The target is ribonuclease HII from Gemmiger.

Target sequence: MMLKLRILDMKRFLQVLDTCSTRVQIVEPDGTHSCPIYAAVQENLCQRFEAAGYYLPLTLRVPDPSDYRKIVNYYVGDC

Starting minibinder sequence: SAVRRFRRVRRDWKRDVRPFLGSKSLMVRRLIEPRGAIMDSLADVVSENPGDAKMINDFVDILLKNSKRYFRRLARLN

A model of the two together, with the target as the first chain:
Amino acid sequence: MMLKLRILDMKRFLQVLDTCSTRVQIVEPDGTHSCPIYAAVQENLCQRFEAAGYYLPLTLRVPDPSDYRKIVNYYVGDC
Amino acid sequence: SAVRRFRRVRRDWKRDVRPFLGSKSLMVRRLIEPRGAIMDSLADVVSENPGDAKMINDFVDILLKNSKRYFRRLARLN
Repeated sequence: MMLKLRILDMKRFLQVLDTCSTRVQIVEPDGTHSCPIYAAVQENLCQRFEAAGYYLPLTLRVPDPSDYRKIVNYYVGDC
Repeated sequence: SAVRRFRRVRRDWKRDVRPFLGSKSLMVRRLIEPRGAIMDSLADVVSENPGDAKMINDFVDILLKNSKRYFRRLARLN
């Protein structure tokens, strides 16, 4: 399942991702995937978030039902 | 059906958010745009998987659970 998000709170988003499985992936425009369990990927997301003015469009691949429930619930409840 | 439930929730949200679309508040717009993005993403998933009633009902239940708080927050910021 692909979710298209607009991140407004990167710290909270990364906290939610830490509760998810390792199967959640960030999908880049060039079609490559990155895994947000890696600190380097998280640091890159934070840098992109700041550079974009604290508003980051992001696409996720979320194959696990427990993960999509957490992400959708965060996004609908906290945004 | 689950698909009909989801379509109803999405239509009701579009109707109920309309009074806020002209808001000059950046905070109001930053509540609307992200919600619109996730609604469109979920609509695509529902369209591609119309028989997955459990998944679709999960989306509907999450959206309904949070709806009152979302609109209360829009009203406070507008």

All structures and outcomes described here are computed predictions, and none has been measured.

The first candidate makes the change Ser41→Tyr in the binder's second helix, where the serine hydrogen-bonds to the backbone of target Met2 and Lys4. Predicted affinity falls sharply, and the starting design remains the parent. The model cannot place this candidate on the target reliably. A small hydroxyl-bearing side chain can sit close against a strand, and the likely problem is that a tyrosine ring does not fit there.

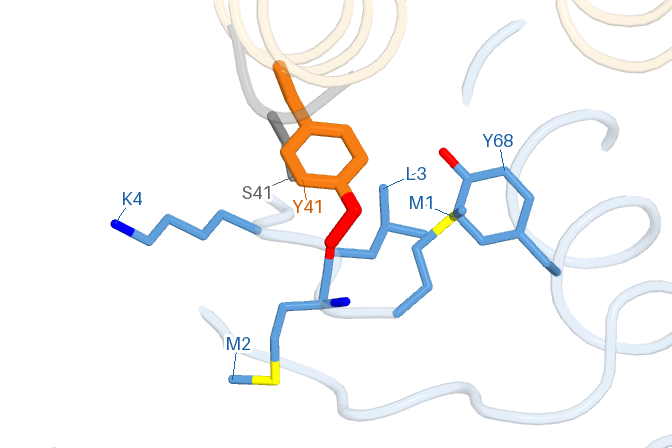
Ser41→Tyr, with the old side chain in gray, the new one in orange, and target Met1, Met2, Leu3, Lys4 and Tyr68 in blue. In every panel, a dashed line is a polar contact in that particular model; the text follows the consensus of the predictions, so the two can differ.

Arg35→Val + Ser41→Tyr pairs the same substitution with the replacement of an arginine that hydrogen-bonds to the backbone of target Val76. The combination is predicted to weaken binding greatly and is dropped. Again, no trustworthy bound arrangement emerges. Tyr41 alone is enough to produce such a loss, so the effect of Val35 cannot be judged.

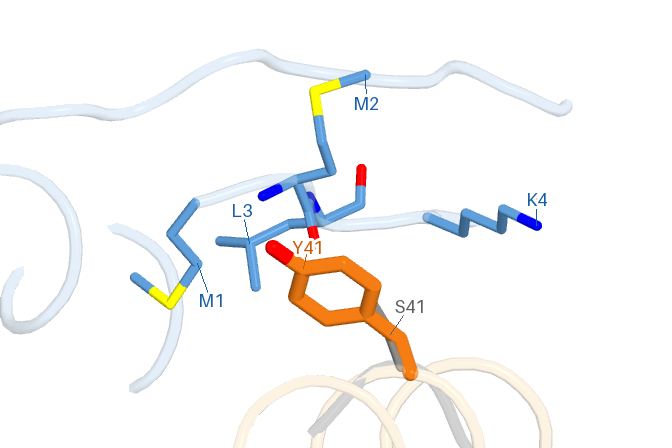
Ser41→Tyr with the candidate overlaid on the parent's pose, beside target Met1, Met2, Leu3 and Lys4.

In the binder's third helix, Asn66→Thr alters a residue that rests against target Val76. Predicted affinity is essentially unchanged, and the parent stays. Thr66 keeps that contact. Binder Ile38 also reaches target Val76, while binder Pro34 loses its packing with target Tyr75 and binder Arg35 loses its backbone hydrogen bond. These small shifts may offset one another.

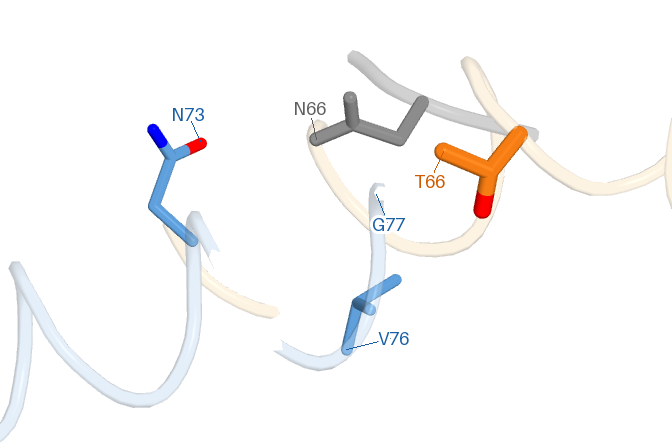
Asn66→Thr near target Asn73, Val76 and Gly77.

Arg35→Leu + Arg69→Tyr replaces arginines that hydrogen-bond to the target backbone at Val76 and Gly77, respectively. The candidate is level with the parent by the score and is not kept. Leu35 lies against target Val76, Tyr69 only grazes target Gly77, and binder Arg73 loses its bond to the backbone of target Asp78. These hydrogen bonds appear dispensable, although the leucine's packing could be compensating for them.

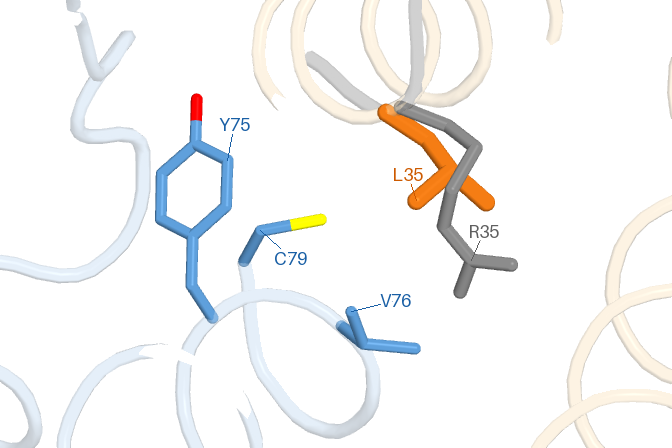
Arg35→Leu with target Tyr75, Val76 and Cys79.

Val45→Phe changes a second-helix residue in contact with target Met1. Predicted affinity rises sharply, and this candidate becomes the parent. Phe45 spans target Met1 and Tyr68. Elsewhere, binder Met55 gains contact with target Pro65, and the backbone hydrogen bond from binder Arg73 moves from target Asp78 to Cys79. The ring probably fills a hydrophobic space between the methionine and the tyrosine that valine is too short to cover.

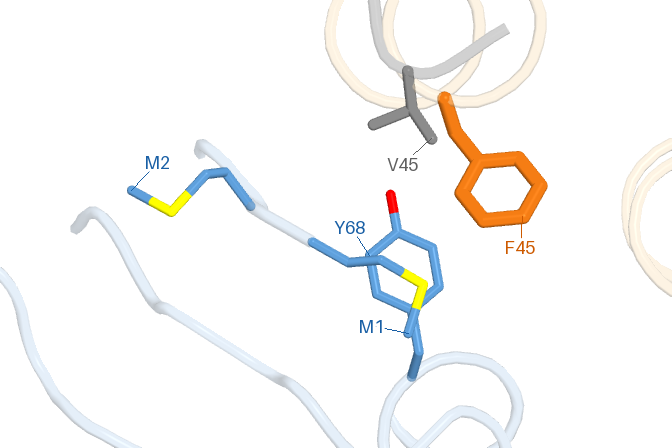
Val45→Phe beside target Met1, Met2 and Tyr68.

The next change, Glu33→His, replaces a second-helix glutamate that hydrogen-bonds to target Tyr55. It is predicted to weaken binding, so the glutamate is retained. His33 makes only marginal contact with target Arg6 and Tyr55, and binder Asn66 loses a hydrogen bond to the backbone of target Val76. A carboxylate plausibly suits this site because it can accept a bond from the tyrosine hydroxyl while complementing the nearby arginine's charge.

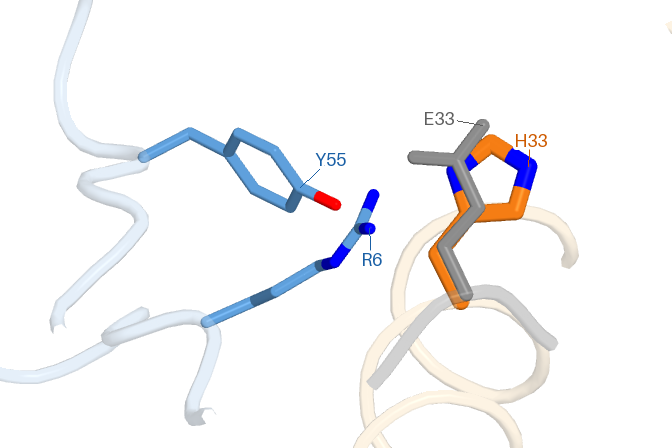
Glu33→His with target Arg6 and Tyr55.

Ala37→Ser + Phe59→Leu involves both contacting helices: Ala37 touches target Arg6, and Phe59 sits against target Tyr68 and Val72. Predicted affinity increases, and both changes pass into the new parent. Ser37 hydrogen-bonds to the backbone of target Lys4, Leu59 keeps the phenylalanine's partners, and binder Leu42 gains contact with target Tyr68. The serine may satisfy an exposed strand edge, and the smaller leucine may let the helices settle together. Neither change is tested alone, so the credit cannot be divided.

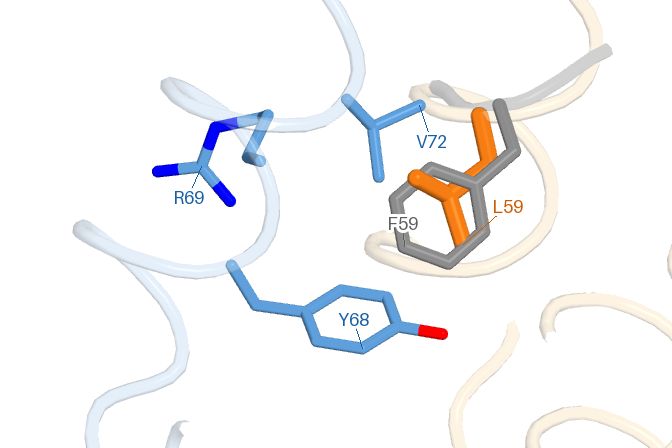
Phe59→Leu beside target Tyr68, Arg69 and Val72.

Pro34→Lys exchanges a second-helix proline that contacts target Arg6, Tyr75 and Cys79, and whose backbone hydrogen-bonds to that tyrosine. The candidate is superior by the score and takes over as parent. Lys34 keeps the backbone bond and runs along target Arg6, Leu8, Tyr75 and Asp78. It also forms a salt bridge with target Asp78 and hydrogen-bonds to the backbone of Tyr75 and Asp78. Nearby, binder Glu33 gains packing with target Arg6, while binder Arg30 loses contact with target Leu8 and Gly53. The gain probably comes from a long side chain carrying a positive charge to the target's acidic end, and removing a proline may also favor the helix.

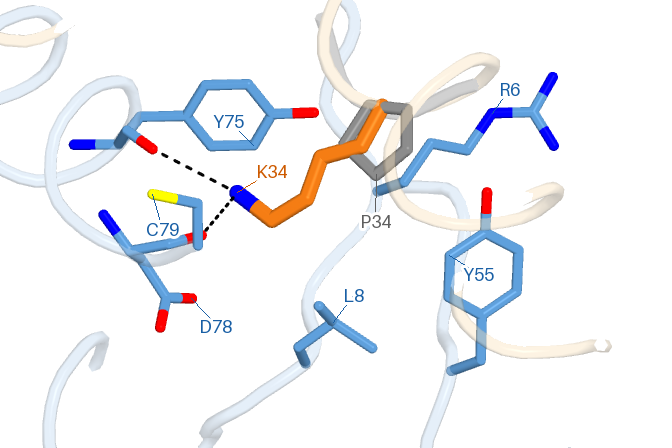
Pro34→Lys among target Arg6, Leu8, Tyr55, Tyr75, Asp78 and Cys79.

Asn66→Ile + Arg73→Thr replaces third-helix residues that touch target Val76 and Cys79, respectively, and hydrogen-bond to their backbones. Predicted affinity holds steady, and the parent is kept. Ile66 lies against target Val76 and Gly77, whereas Thr73 scarcely reaches target Cys79. Binder Lys34 shifts its packing from target Asp78 to Cys79, which binder Tyr70 no longer contacts. The lost hydrogen bonds seem to contribute little, perhaps because the target's tail is flexible.

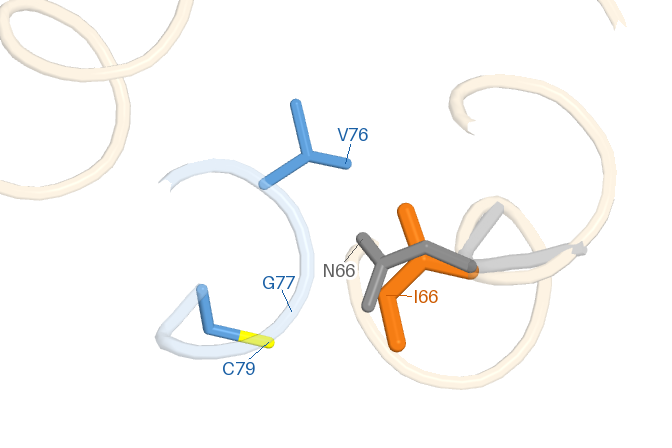
Asn66→Ile near target Val76, Gly77 and Cys79.

In Arg30→His + Ile62→Val, the original arginine rests on target Tyr55 and the isoleucine on target Asn73 and Val76. The pair has no clear effect on predicted binding and is not adopted. His30 contacts target Leu8 and Tyr55, and Val62 keeps the isoleucine's partners. Binder Ile38 gains contact with target Val76, while binder Glu33 loses packing with target Arg6 and Tyr55. Both positions apparently tolerate a shorter side chain, at least in combination.

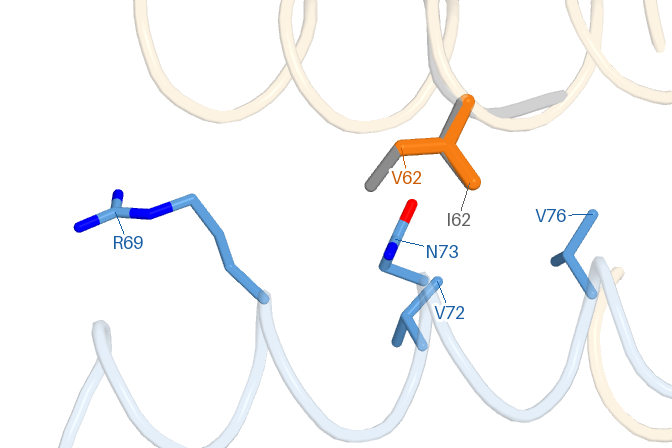
Ile62→Val with target Arg69, Val72, Asn73 and Val76.

Leu59→Ile moves the branch point of a side chain lying against target Tyr68 and Val72. By the score, the candidate matches the parent, which stays in place. Ile59 only brushes target Tyr68, but binder Met55 now packs against that ring, and binder Lys54 comes near the like-charged target Arg69. The methionine may make up for the contact lost at position 59.

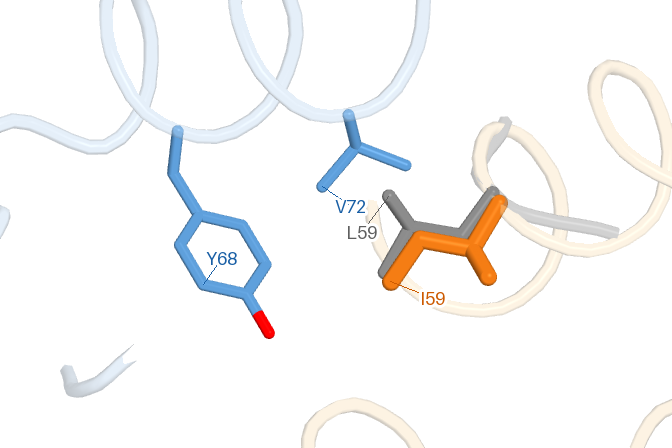
Leu59→Ile beside target Tyr68 and Val72.

Lys34→Arg + Phe45→Tyr alters the lysine paired with target Asp78 and the ring spanning target Met1 and Tyr68. Predicted affinity hardly moves, and neither change is carried forward. Arg34 preserves the salt bridge and hydrogen-bonds to the backbone of target Arg6, Tyr75 and Cys79, while Tyr45 keeps the ring's contacts. Among other shifts, binder Lys65 gains a hydrogen bond to target Asn73, and binder Asn66 and Arg73 lose theirs to the target backbone. Both substitutions likely conserve the chemistry that matters.

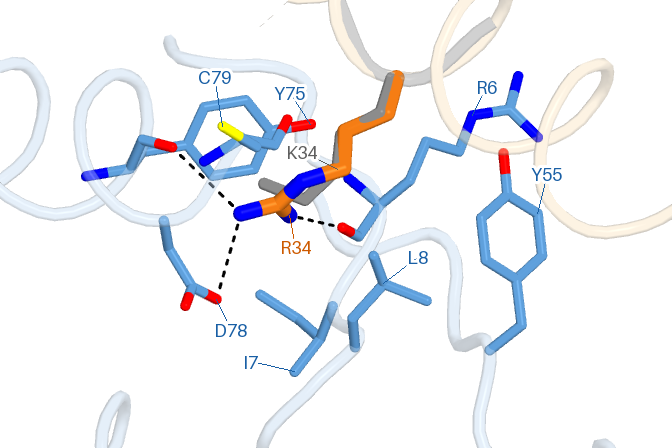
Lys34→Arg among target Arg6, Leu8, Tyr75, Asp78 and Cys79.

Arg69→Lys changes a third-helix residue that hydrogen-bonds to the backbone of target Gly77. Binding is predicted to be about as strong as before, and the parent stands. Lys69 makes the same bond and adds contact with target Cys79, suggesting that either flexible donor can serve here.

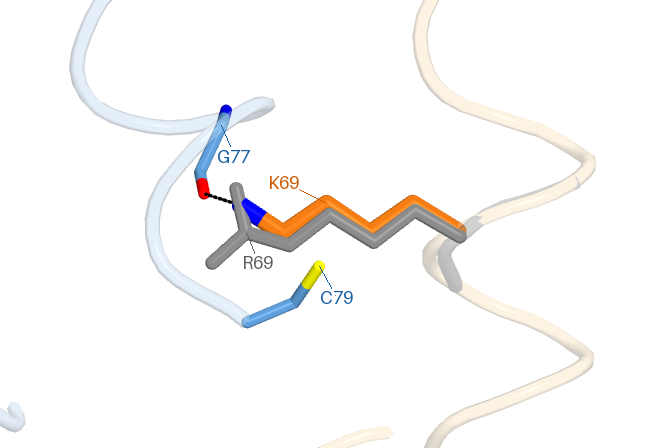
Arg69→Lys near target Gly77 and Cys79.

Phe45→Tyr, now on its own, adds a hydroxyl to the ring that contacts target Met1 and Tyr68. The candidate is neither superior nor inferior by the score, so phenylalanine stays. Tyr45 has the same partners, and no other contact shifts. The benefit at this position appears to come from the ring itself.

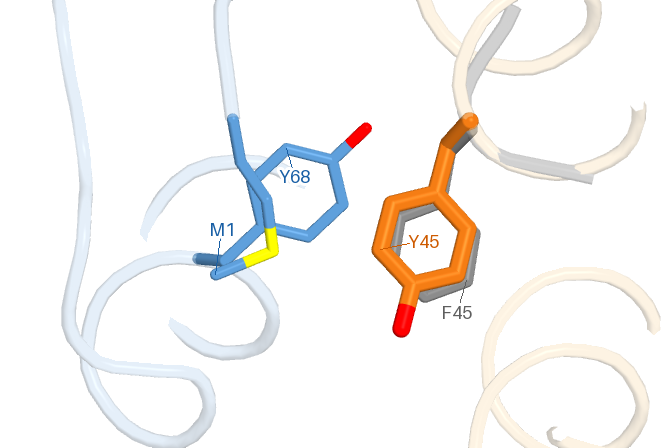
Phe45→Tyr beside target Met1 and Tyr68.

Arg73→Ile replaces a residue that touches target Cys79 and hydrogen-bonds to its backbone. Predicted affinity stays near that of the parent, which is retained. Ile73 keeps the packing without the bond. Binder Lys34 trades its packing and backbone bond at target Asp78 for contact with Cys79, and binder Ile62 reaches target Val72. A positive charge at position 73 therefore seems unnecessary.

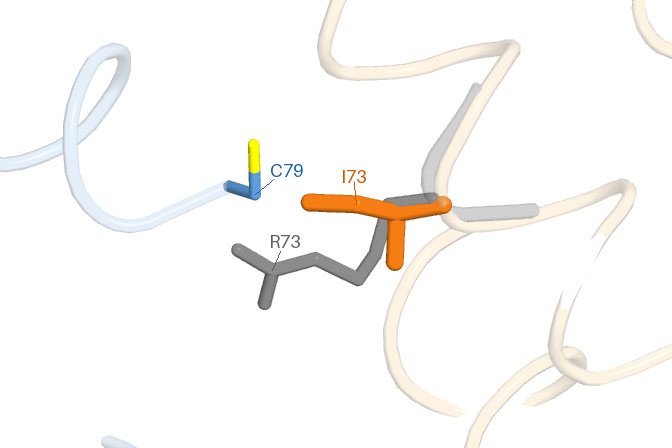
Arg73→Ile with target Cys79.

Lys34→Arg + Asn66→Tyr changes the salt-bridge partner of target Asp78 and the asparagine bonded to the backbone of target Val76. There is no appreciable shift in predicted affinity, and the parent is kept. Arg34 maintains the salt bridge and lies along target Arg6, Leu8, Tyr55 and Tyr75. Tyr66 covers target Val76 and Gly77 without the hydrogen bond. As with threonine and isoleucine, position 66 seems to accept quite different side chains.

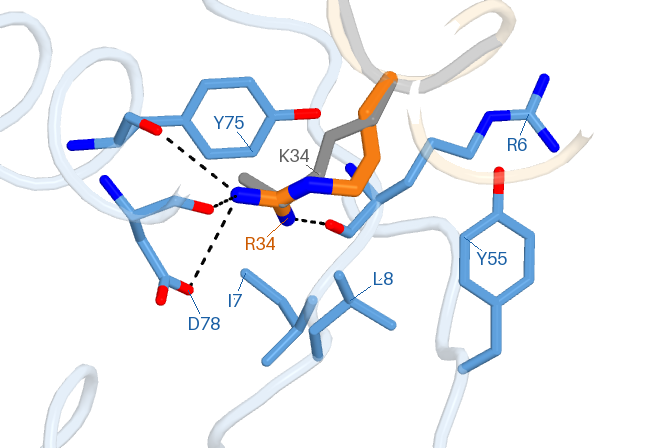
Lys34→Arg among target Arg6, Leu8, Tyr55, Tyr75 and Asp78.

The best design in the series carries Pro34→Lys + Ala37→Ser + Val45→Phe + Phe59→Leu. Its predicted affinity is far above that of the starting design, and its interface is modelled with confidence.

Final sequence: SAVRRFRRVRRDWKRDVRPFLGSKSLMVRRLIEKRGSIMDSLADFVSENPGDAKMINDLVDILLKNSKRYFRRLARLN

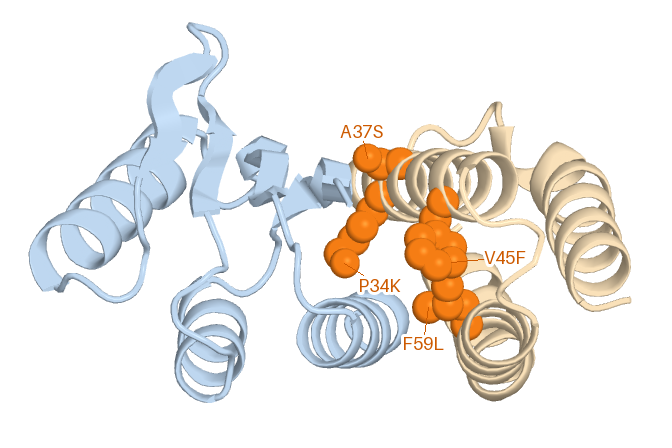
The whole final complex, with the target in pale blue, the binder in pale orange and the side chains that differ from the start as orange spheres.

Against this target, the predictions favor an aromatic ring at binder position 45, either phenylalanine or tyrosine, spanning target Met1 and Tyr68. They also favor a long, positively charged side chain at position 34 that lies along target Tyr75 and pairs with Asp78. Lysine fills this role, and arginine appears comparable, although it is tested only alongside other changes.

Along the target's strand, the favored binder residues are small and polar: Ser37 and Ser41 both hydrogen-bond to the backbone of target Lys4. Against the target's helix they are mostly hydrophobic, with binder Ile38, Leu42, Leu59, Ile62 and Leu63 covering target Tyr68, Val72, Tyr75 and Val76. Ser37 and Leu59 are supported only as a pair, and the roles of Ile38, Leu42 and Leu63 rest on modelled contacts alone. Glutamate is preferred to histidine at binder position 33, where it bonds to target Tyr55 and forms a salt bridge with Arg6.

The predictions argue most strongly against a bulky residue such as tyrosine at position 41, and also against giving up the Glu33 contacts. Binder positions 30, 35, 62, 66, 69 and 73 tolerate substitution, but none of the replacements tried there brings a predicted gain.